# Reading the interface between a minibinder and a phage protein

A phenylalanine ring on a loop marked one side of the site on this target, a phage protein. Beside it lay strands bearing both nonpolar and polar side chains, bordered by loops with several charged residues.

Target sequence: MIKDKISEIYDALMSDEELSKITIKSFERPETLPTDQTSIVIIPLGPPIQSDQGSNTSFSKTFLYQINVESINRIECKKMQGLVEKVMESQGFYQIAGGLDEWIPEIKRYADARTYKGKSKLYDDY

The binder had 66 residues, arranged as an N-terminal tail and two helices joined by a loop.

Starting design: VHYREDMKESEVLRIYLKIIGRLVDFSSRALAAGEDPADDSRLAIERTKGFMAELERLLREAEAAE

A model of the two together, with the target as the first chain:
Amino acid sequence: MIKDKISEIYDALMSDEELSKITIKSFERPETLPTDQTSIVIIPLGPPIQSDQGSNTSFSKTFLYQINVESINRIECKKMQGLVEKVMESQGFYQIAGGLDEWIPEIKRYADARTYKGKSKLYDDY
Amino acid sequence: VHYREDMKESEVLRIYLKIIGRLVDFSSRALAAGEDPADDSRLAIERTKGFMAELERLLREAEAAE
């Protein structure tokens, strides 16, 4: 049975009471957003990576996602990414590498972008 | 300026490229400063650059269609 990790991440984020109140979407193509809304975009960073070596086919896979939070409000932007971090941790994902936390003058919104790394459970197909 | 309903796809893609490019810059500086595990930082940077290449391809397609 083939599983879809990005759908699992989306569902987990939507299960949070506060995150479910804002726009969350996976990146397929750029879309416009209303100017005063906080939004979250889930970006898969390449295909899953074989993370364990062995002689069988039951390897776990490593997934990388970038999660971008944008808001006109700096404090809300950081709060929402903090909630994202807790949900991602519950899914076995942890932030890696540096992050972005900046005002973007061209769109007059704050952006908080972080990269998360996690592994599938053993014996799941992805 | 803000995301507007009438923004062209190319305009939105250029903003994404700017944001992601700055993320790569910050991540590269953190790697050079020894702030993160080197293997994870290199992986994240490599994969983010891959996403930027995809955005550049989408930008070329959008501009050709406009």

All structures and effects on binding described here were inferred by computation, and none was measured. Each mutant was made from, and compared with, the best design so far. Changes always refer to binder residues.

## Tyr3Asp/Arg22Met

Tyr3Asp/Arg22Met was predicted to be tolerated, with no gain, so the starting design stayed. In the tail, Tyr3 had hydrogen-bonded to target Glu70 and touched Ile107, whereas aspartate found no steady partner. In helix 1, Met22 traded a salt bridge with target Glu102 for packing against Leu100, Glu102 and Ile104, which may have offset the losses.

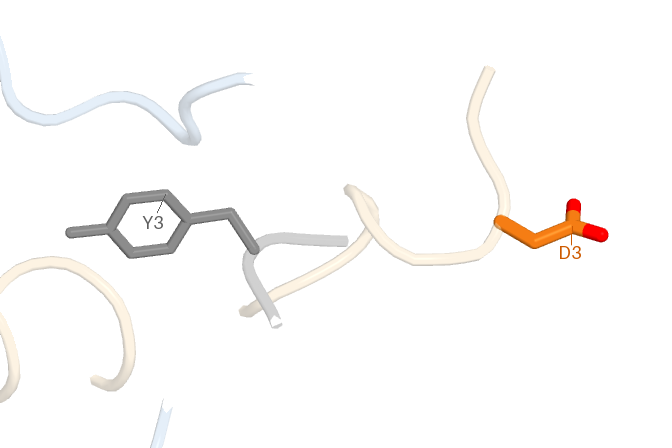
Tyr3Asp, with the old binder laid onto the new pose, the old side chain gray and the new one orange; target residues, blue in close-ups, are too distant to appear. These views use one predicted model apiece and draw its polar contacts as dashes; the description keeps to bonds found in a majority of the models.

## Leu13Ile

Leu13Ile left predicted binding about the same and was not kept. Both isomers rested against target Pro30, suggesting that this nonpolar contact accepted either shape.

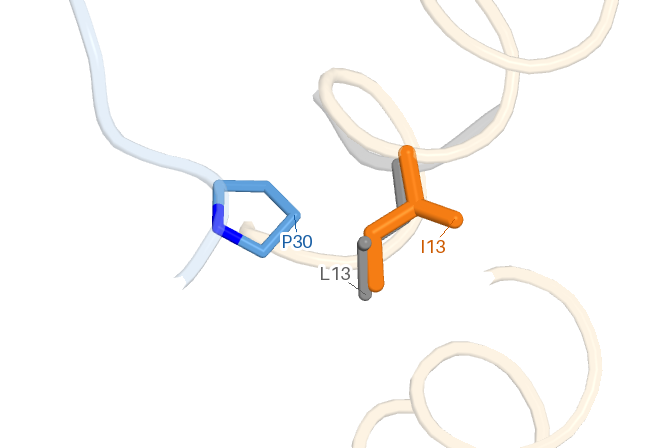
Leu13Ile beside target Pro30.

## Glu5Tyr/Arg47Phe

Predicted binding was weaker with Glu5Tyr/Arg47Phe. Tyr5 settled against target Thr32, and Phe47 in helix 2 kept arginine's packing against target Leu45, Gly46, Ile49 and Leu64. A phenyl ring, however, could not replace the hydrogen bonds to the backbone of target Leu45 and Pro47, a likely source of the setback.

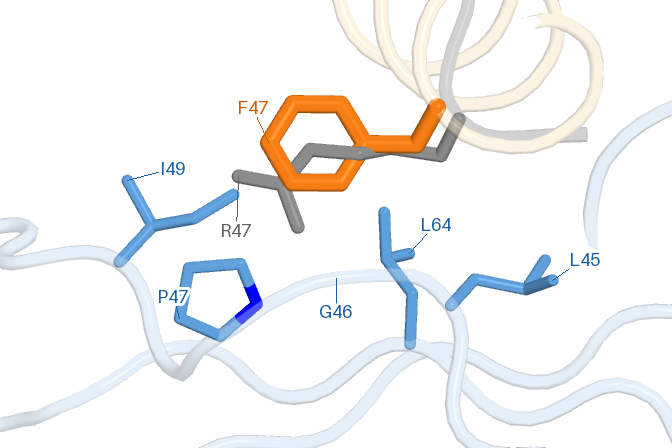
Arg47Phe among target Leu45, Gly46, Pro47, Ile49 and Leu64.

## His2Leu/Glu9Met/Leu13Arg

His2Leu/Glu9Met/Leu13Arg was predicted to be severely damaging, and the mutant could not be placed reliably on the target. His2 had lacked a steady contact, but Glu9 had formed a salt bridge with target Arg29, and Leu13 had touched target Pro30. Removing an acid and adding a positive charge near that arginine may have caused repulsion.

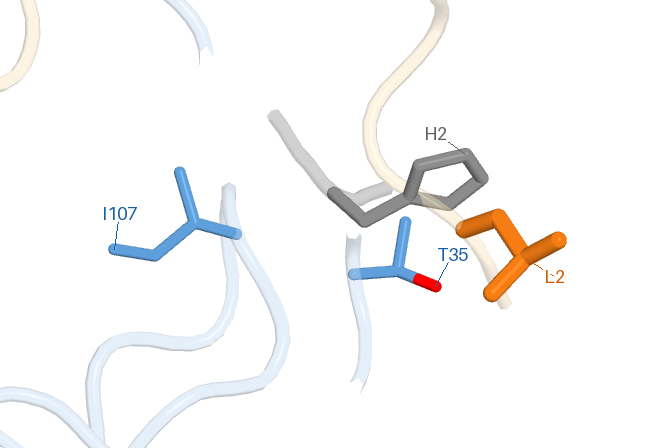
His2Leu, laid onto the earlier design's pose, with target Thr35 and Ile107.

## Ile20Asn

Ile20Asn made predicted binding much stronger and became the best design so far. In helix 1, isoleucine had only grazed target Gln66 and Asn68, while asparagine hydrogen-bonded to Gln66. A small amide probably suited these polar strand residues better than a hydrocarbon did. Binder Tyr16 also gained contact with target Glu31, and binder Ile19 with target Leu100.

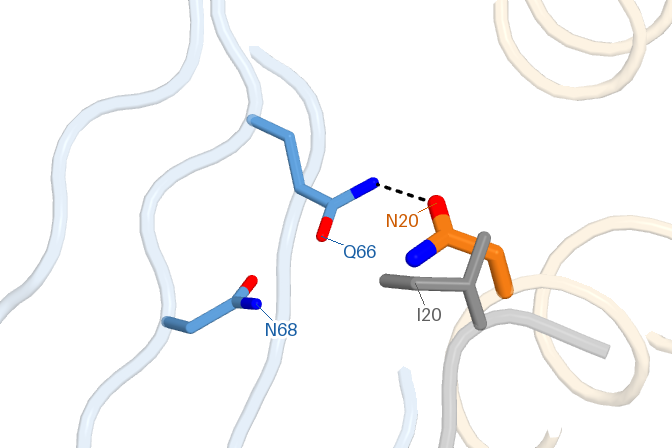
Ile20Asn facing target Gln66 and Asn68.

## Phe51His

Phe51His was predicted to be damaging. On helix 2, histidine touched the same target residues as phenylalanine: Phe27, Ile43 and Leu45. Its smaller, more polar ring was probably a poorer match for that hydrophobic patch, although several helix 1 contacts also rearranged.

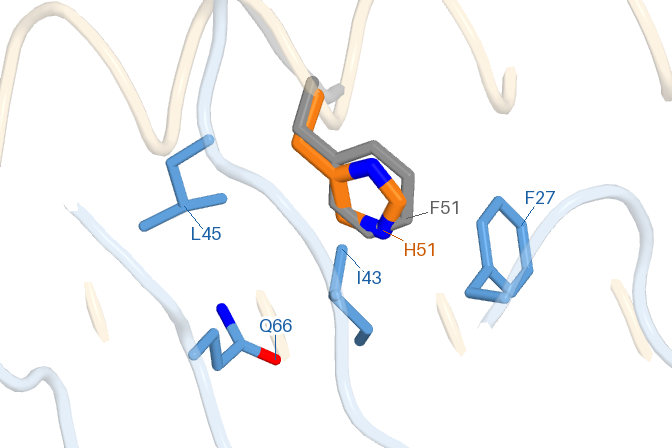
Phe51His with target Phe27, Ile43, Leu45 and Gln66.

## Ile15Val

Ile15Val was predicted to be tolerated but was not carried forward. Isoleucine had reached from helix 1 to target Ile104, Glu106 and Ile107, and the shorter valine reached only Ile107. Nearby binder contacts moved from target Glu31 to Pro30, perhaps compensating.

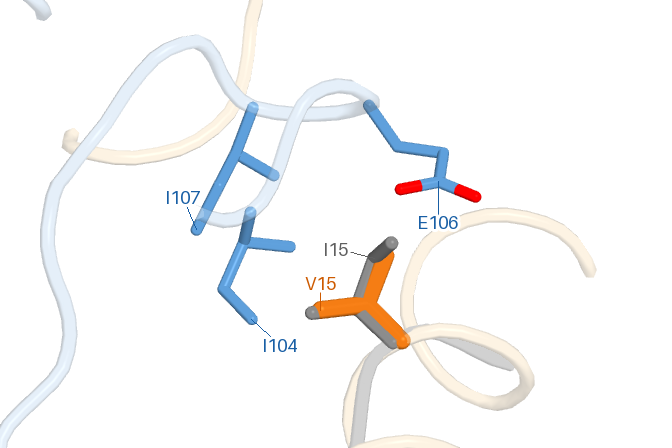
Ile15Val beside target Ile104, Glu106 and Ile107.

## Tyr3Asp/Asn20Asp/Phe26Ser

With Tyr3Asp/Asn20Asp/Phe26Ser, predicted binding was far weaker, and no trustworthy arrangement of the complex emerged. Beforehand, Tyr3 had only brushed the target, Asn20 had bonded to target Gln66, and Phe26 had lain against target Gly98. Burying a charge at position 20 could have been costly, but this mutant alone could not assign blame.

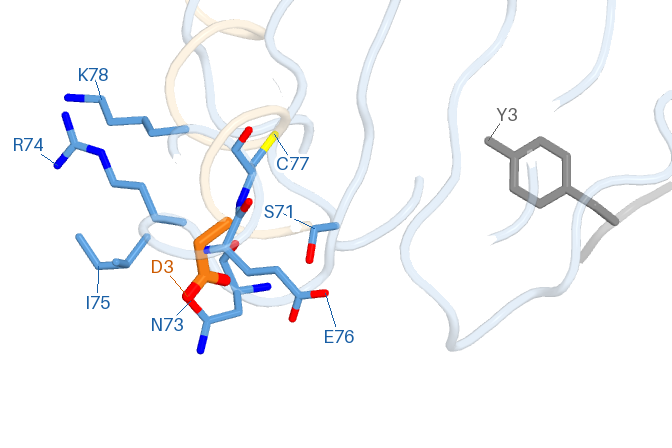
Tyr3Asp, laid onto the earlier design's pose, with target residues including Ser71, Asn73 and Arg74.

## Met7Leu

The single change Met7Leu was predicted to be highly damaging. In the tail, methionine had leaned on target Ile107. Branched leucine may not have fitted where the flexible chain did, but the mutant's placement was too uncertain for contacts to explain so large an effect.

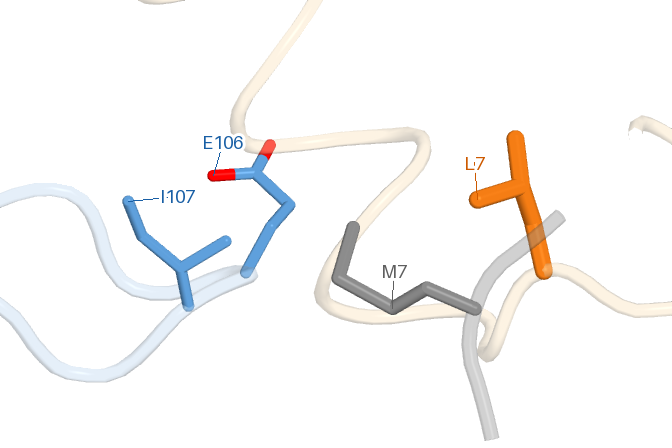
Met7Leu, laid onto the earlier design's pose, near target Glu106 and Ile107.

## Ile19Leu/Asp40Glu/Glu61Trp

Ile19Leu/Asp40Glu/Glu61Trp weakened predicted binding. Leu19 kept target Leu100 but exchanged Ile104 for Glu102 and Ala111. Glu40 preserved the salt bridge to target Lys117, and position 61 had no steady contact in either form. The binder shifted, and its Glu9 lost the salt bridge to target Arg29, so the cost may have been spread across the interface.

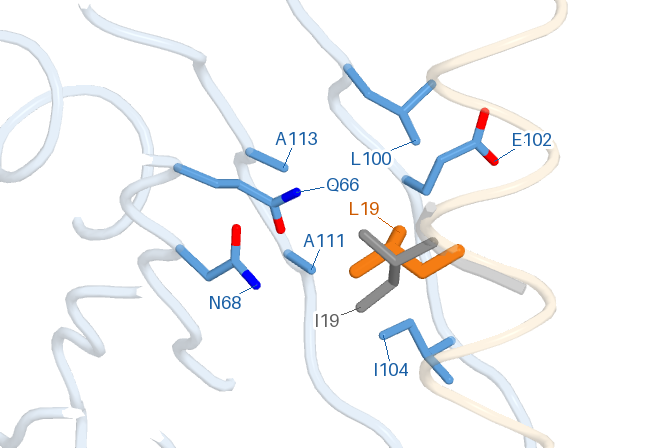
Ile19Leu among target residues including Leu100, Glu102, Ile104 and Ala111.

## Arg22Lys/Phe51Ala/Leu58Gln

Arg22Lys/Phe51Ala/Leu58Gln was predicted to be damaging. Lys22 maintained the salt bridge with target Glu102. Ala51, however, scarcely reached the hydrophobic patch, and Gln58 gave up leucine's contact with target Phe27 while bonding to the backbone of target Glu28. Reduced nonpolar cover was the likeliest cause, consistent with Phe51His.

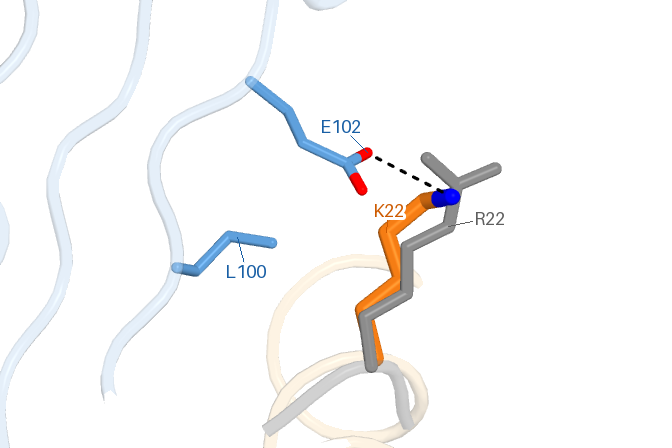
Arg22Lys beside target Leu100 and Glu102.

## Tyr3Asp/Phe26Ser

Tyr3Asp/Phe26Ser was predicted to be advantageous, and both changes were carried forward. Ser26 in helix 1 stayed against target Gly98 and added a hydrogen bond to the backbone of Gly99, accessible because glycine has no side chain. Asp3 met target Thr35, and the tail's backbone gained hydrogen bonds to target Leu33 and Thr35. Either change could have supplied the gain.

This mutant differed from Tyr3Asp/Asn20Asp/Phe26Ser only in retaining Asn20, which tied that earlier predicted collapse to the aspartate at position 20.

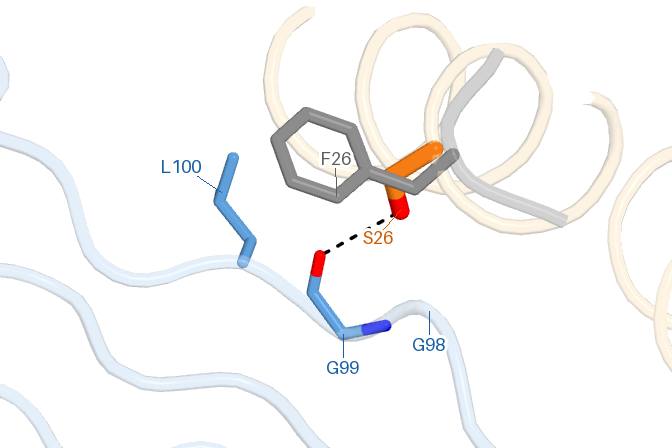
Phe26Ser with target Gly98, Gly99 and Leu100.

## Leu23Lys

Predicted binding was essentially unchanged by Leu23Lys, so leucine stayed. From helix 1, it had contacted target Gln66, Gly99, Leu100 and Ala113. Lysine still touched Gln66 and Ala113 and hydrogen-bonded to target Gln66 and Thr115, apparently balancing the lost packing.

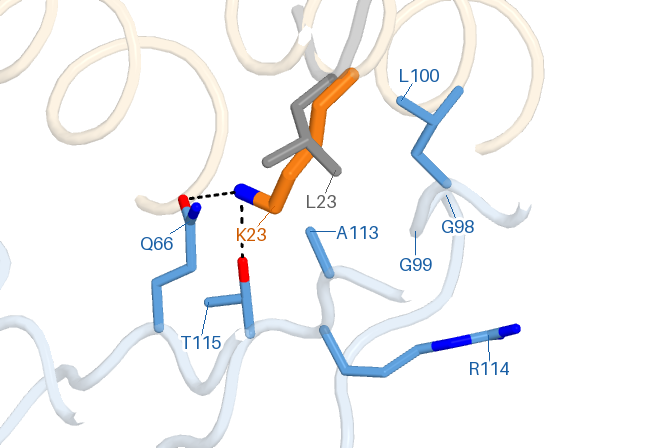
Leu23Lys among target residues including Gln66, Leu100, Ala113 and Thr115.

## Val1Trp/Lys18Asn/Ala44Arg

Val1Trp/Lys18Asn/Ala44Arg made predicted binding much weaker. Trp1 lost valine's contact with target Lys108, and Asn18 lost the salt bridge to target Glu106. Arg44 kept target Ile96 and added contacts with Thr115 and the Ala97 backbone. The lost charge pair and a loosened tail may have outweighed those additions, though no change was tested alone.

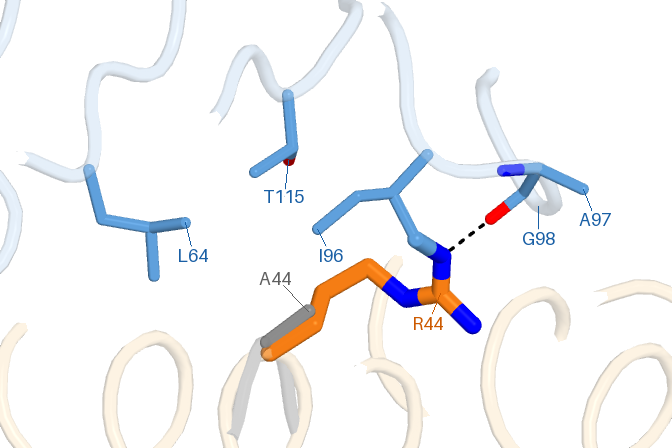
Ala44Arg with target Leu64, Ile96, Ala97, Gly98 and Thr115.

## Asp3Asn/Ser27Leu/Glu35Phe

Predicted binding was stronger with Asp3Asn/Ser27Leu/Glu35Phe, which became the best design so far. Binder Leu27 lay against target Gly98, which serine had hardly reached. Between the helices, binder Phe35 replaced glutamate against target Ala97, while Asn3 drew back from target Thr35. Better nonpolar cover of the target's alanine and glycine was a plausible reason, but the credit belonged to the combination.

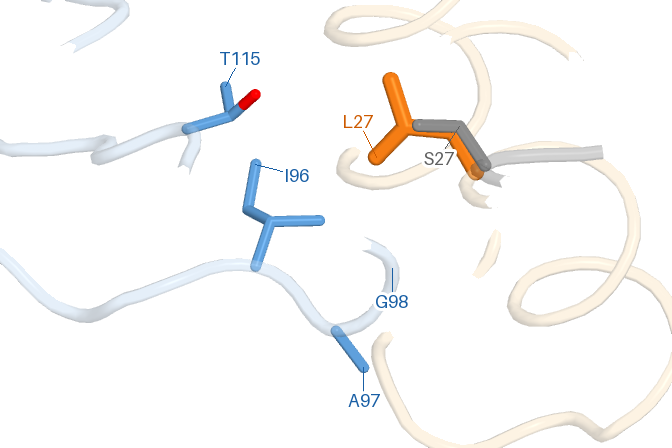
Ser27Leu beside target Ile96, Ala97, Gly98 and Thr115.

## Ile15Leu/Arg47Asn/Leu55Asp

Ile15Leu/Arg47Asn/Leu55Asp was predicted to be very damaging. The binder shifted, with Leu15 keeping target Ile107 but otherwise meeting Glu70 and Arg109. Asn47 lost arginine's hydrogen bonds to the target backbone and touched only Leu45. A new salt bridge from Asp55 to target Arg29 did not rescue the mutant. As in Glu5Tyr/Arg47Phe, losing Arg47 was a likely contributor.

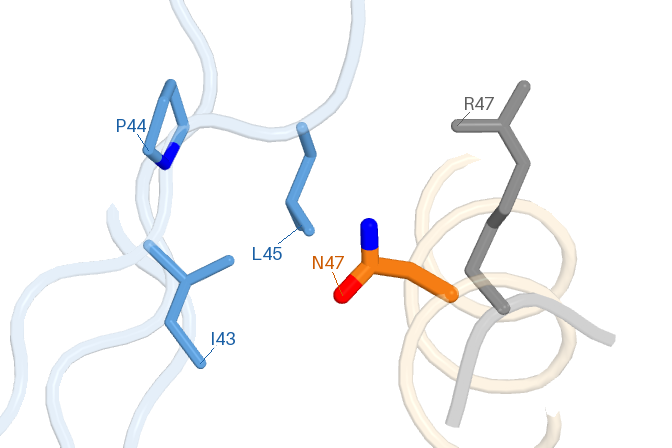
Arg47Asn, with the old binder laid onto the new pose, near target Ile43, Pro44 and Leu45.

## Glu5Asn/Ser26His/Asp36Val

Glu5Asn/Ser26His/Asp36Val gave weaker predicted binding. Position 5 exchanged its bonds to target Leu33 and Thr35 for one to the Ile107 backbone. His26 lost the hydrogen bond to the backbone of target Gly99, and Val36 lost the one to target Ala97. Small polar side chains probably fitted that loop better.

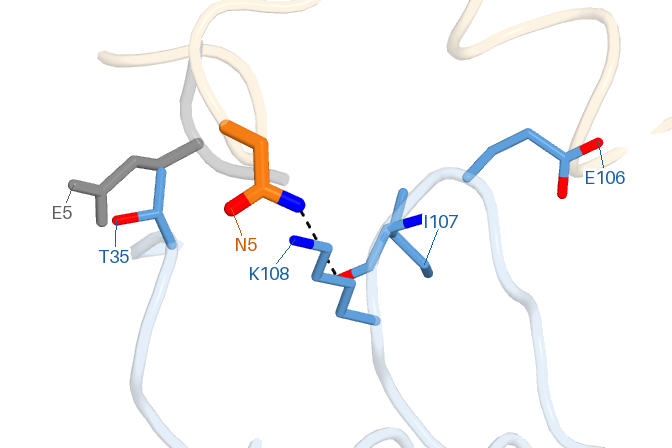
Glu5Asn, with the old binder laid onto the new pose, near target Thr35, Glu106, Ile107 and Lys108.

## The best design and what the target favored

The best design overall carried Tyr3Asn/Ile20Asn/Phe26Ser/Ser27Leu/Glu35Phe relative to the start. Its predicted binding was much stronger, and its interface was modelled with confidence.

Final design: VHNREDMKESEVLRIYLKINGRLVDSLSRALAAGFDPADDSRLAIERTKGFMAELERLLREAEAAE

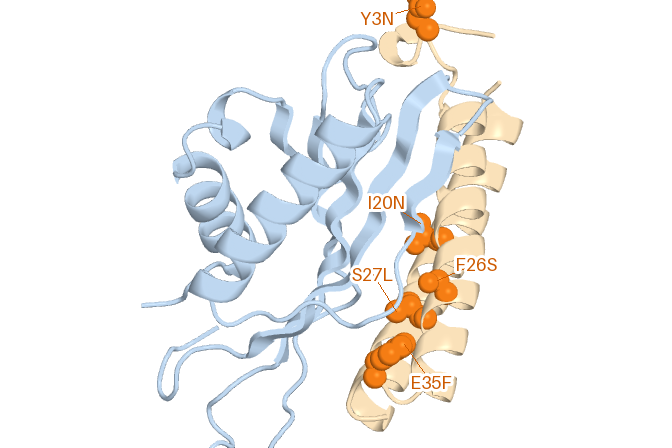
The whole final complex, with the target pale blue, the binder pale orange and the side chains that differ from the start as orange spheres.

The predictions most clearly favored a neutral amide at binder position 20, facing target Gln66, and a large nonpolar ring at 51, covering target Phe27, Ile43 and Leu45. They also strongly preferred methionine to leucine at 7, against target Ile107.

Combined changes gave less direct support to arginine at 47, bonding to the target backbone, and to charged residues at 9 and 18, opposite target Arg29 and Glu106. Around the target's Ala97 to Gly99 loop, they favored small hydrogen-bonding side chains at binder positions 26 and 36, with nonpolar ones at 27 and 35. Positions 13, 15 and 23 each accepted an alternative.

The predictions argued against an acid at 20, a small or polar residue at 51, and combinations that stripped away the hydrogen bonds made to the target backbone from positions 26, 36 and 47.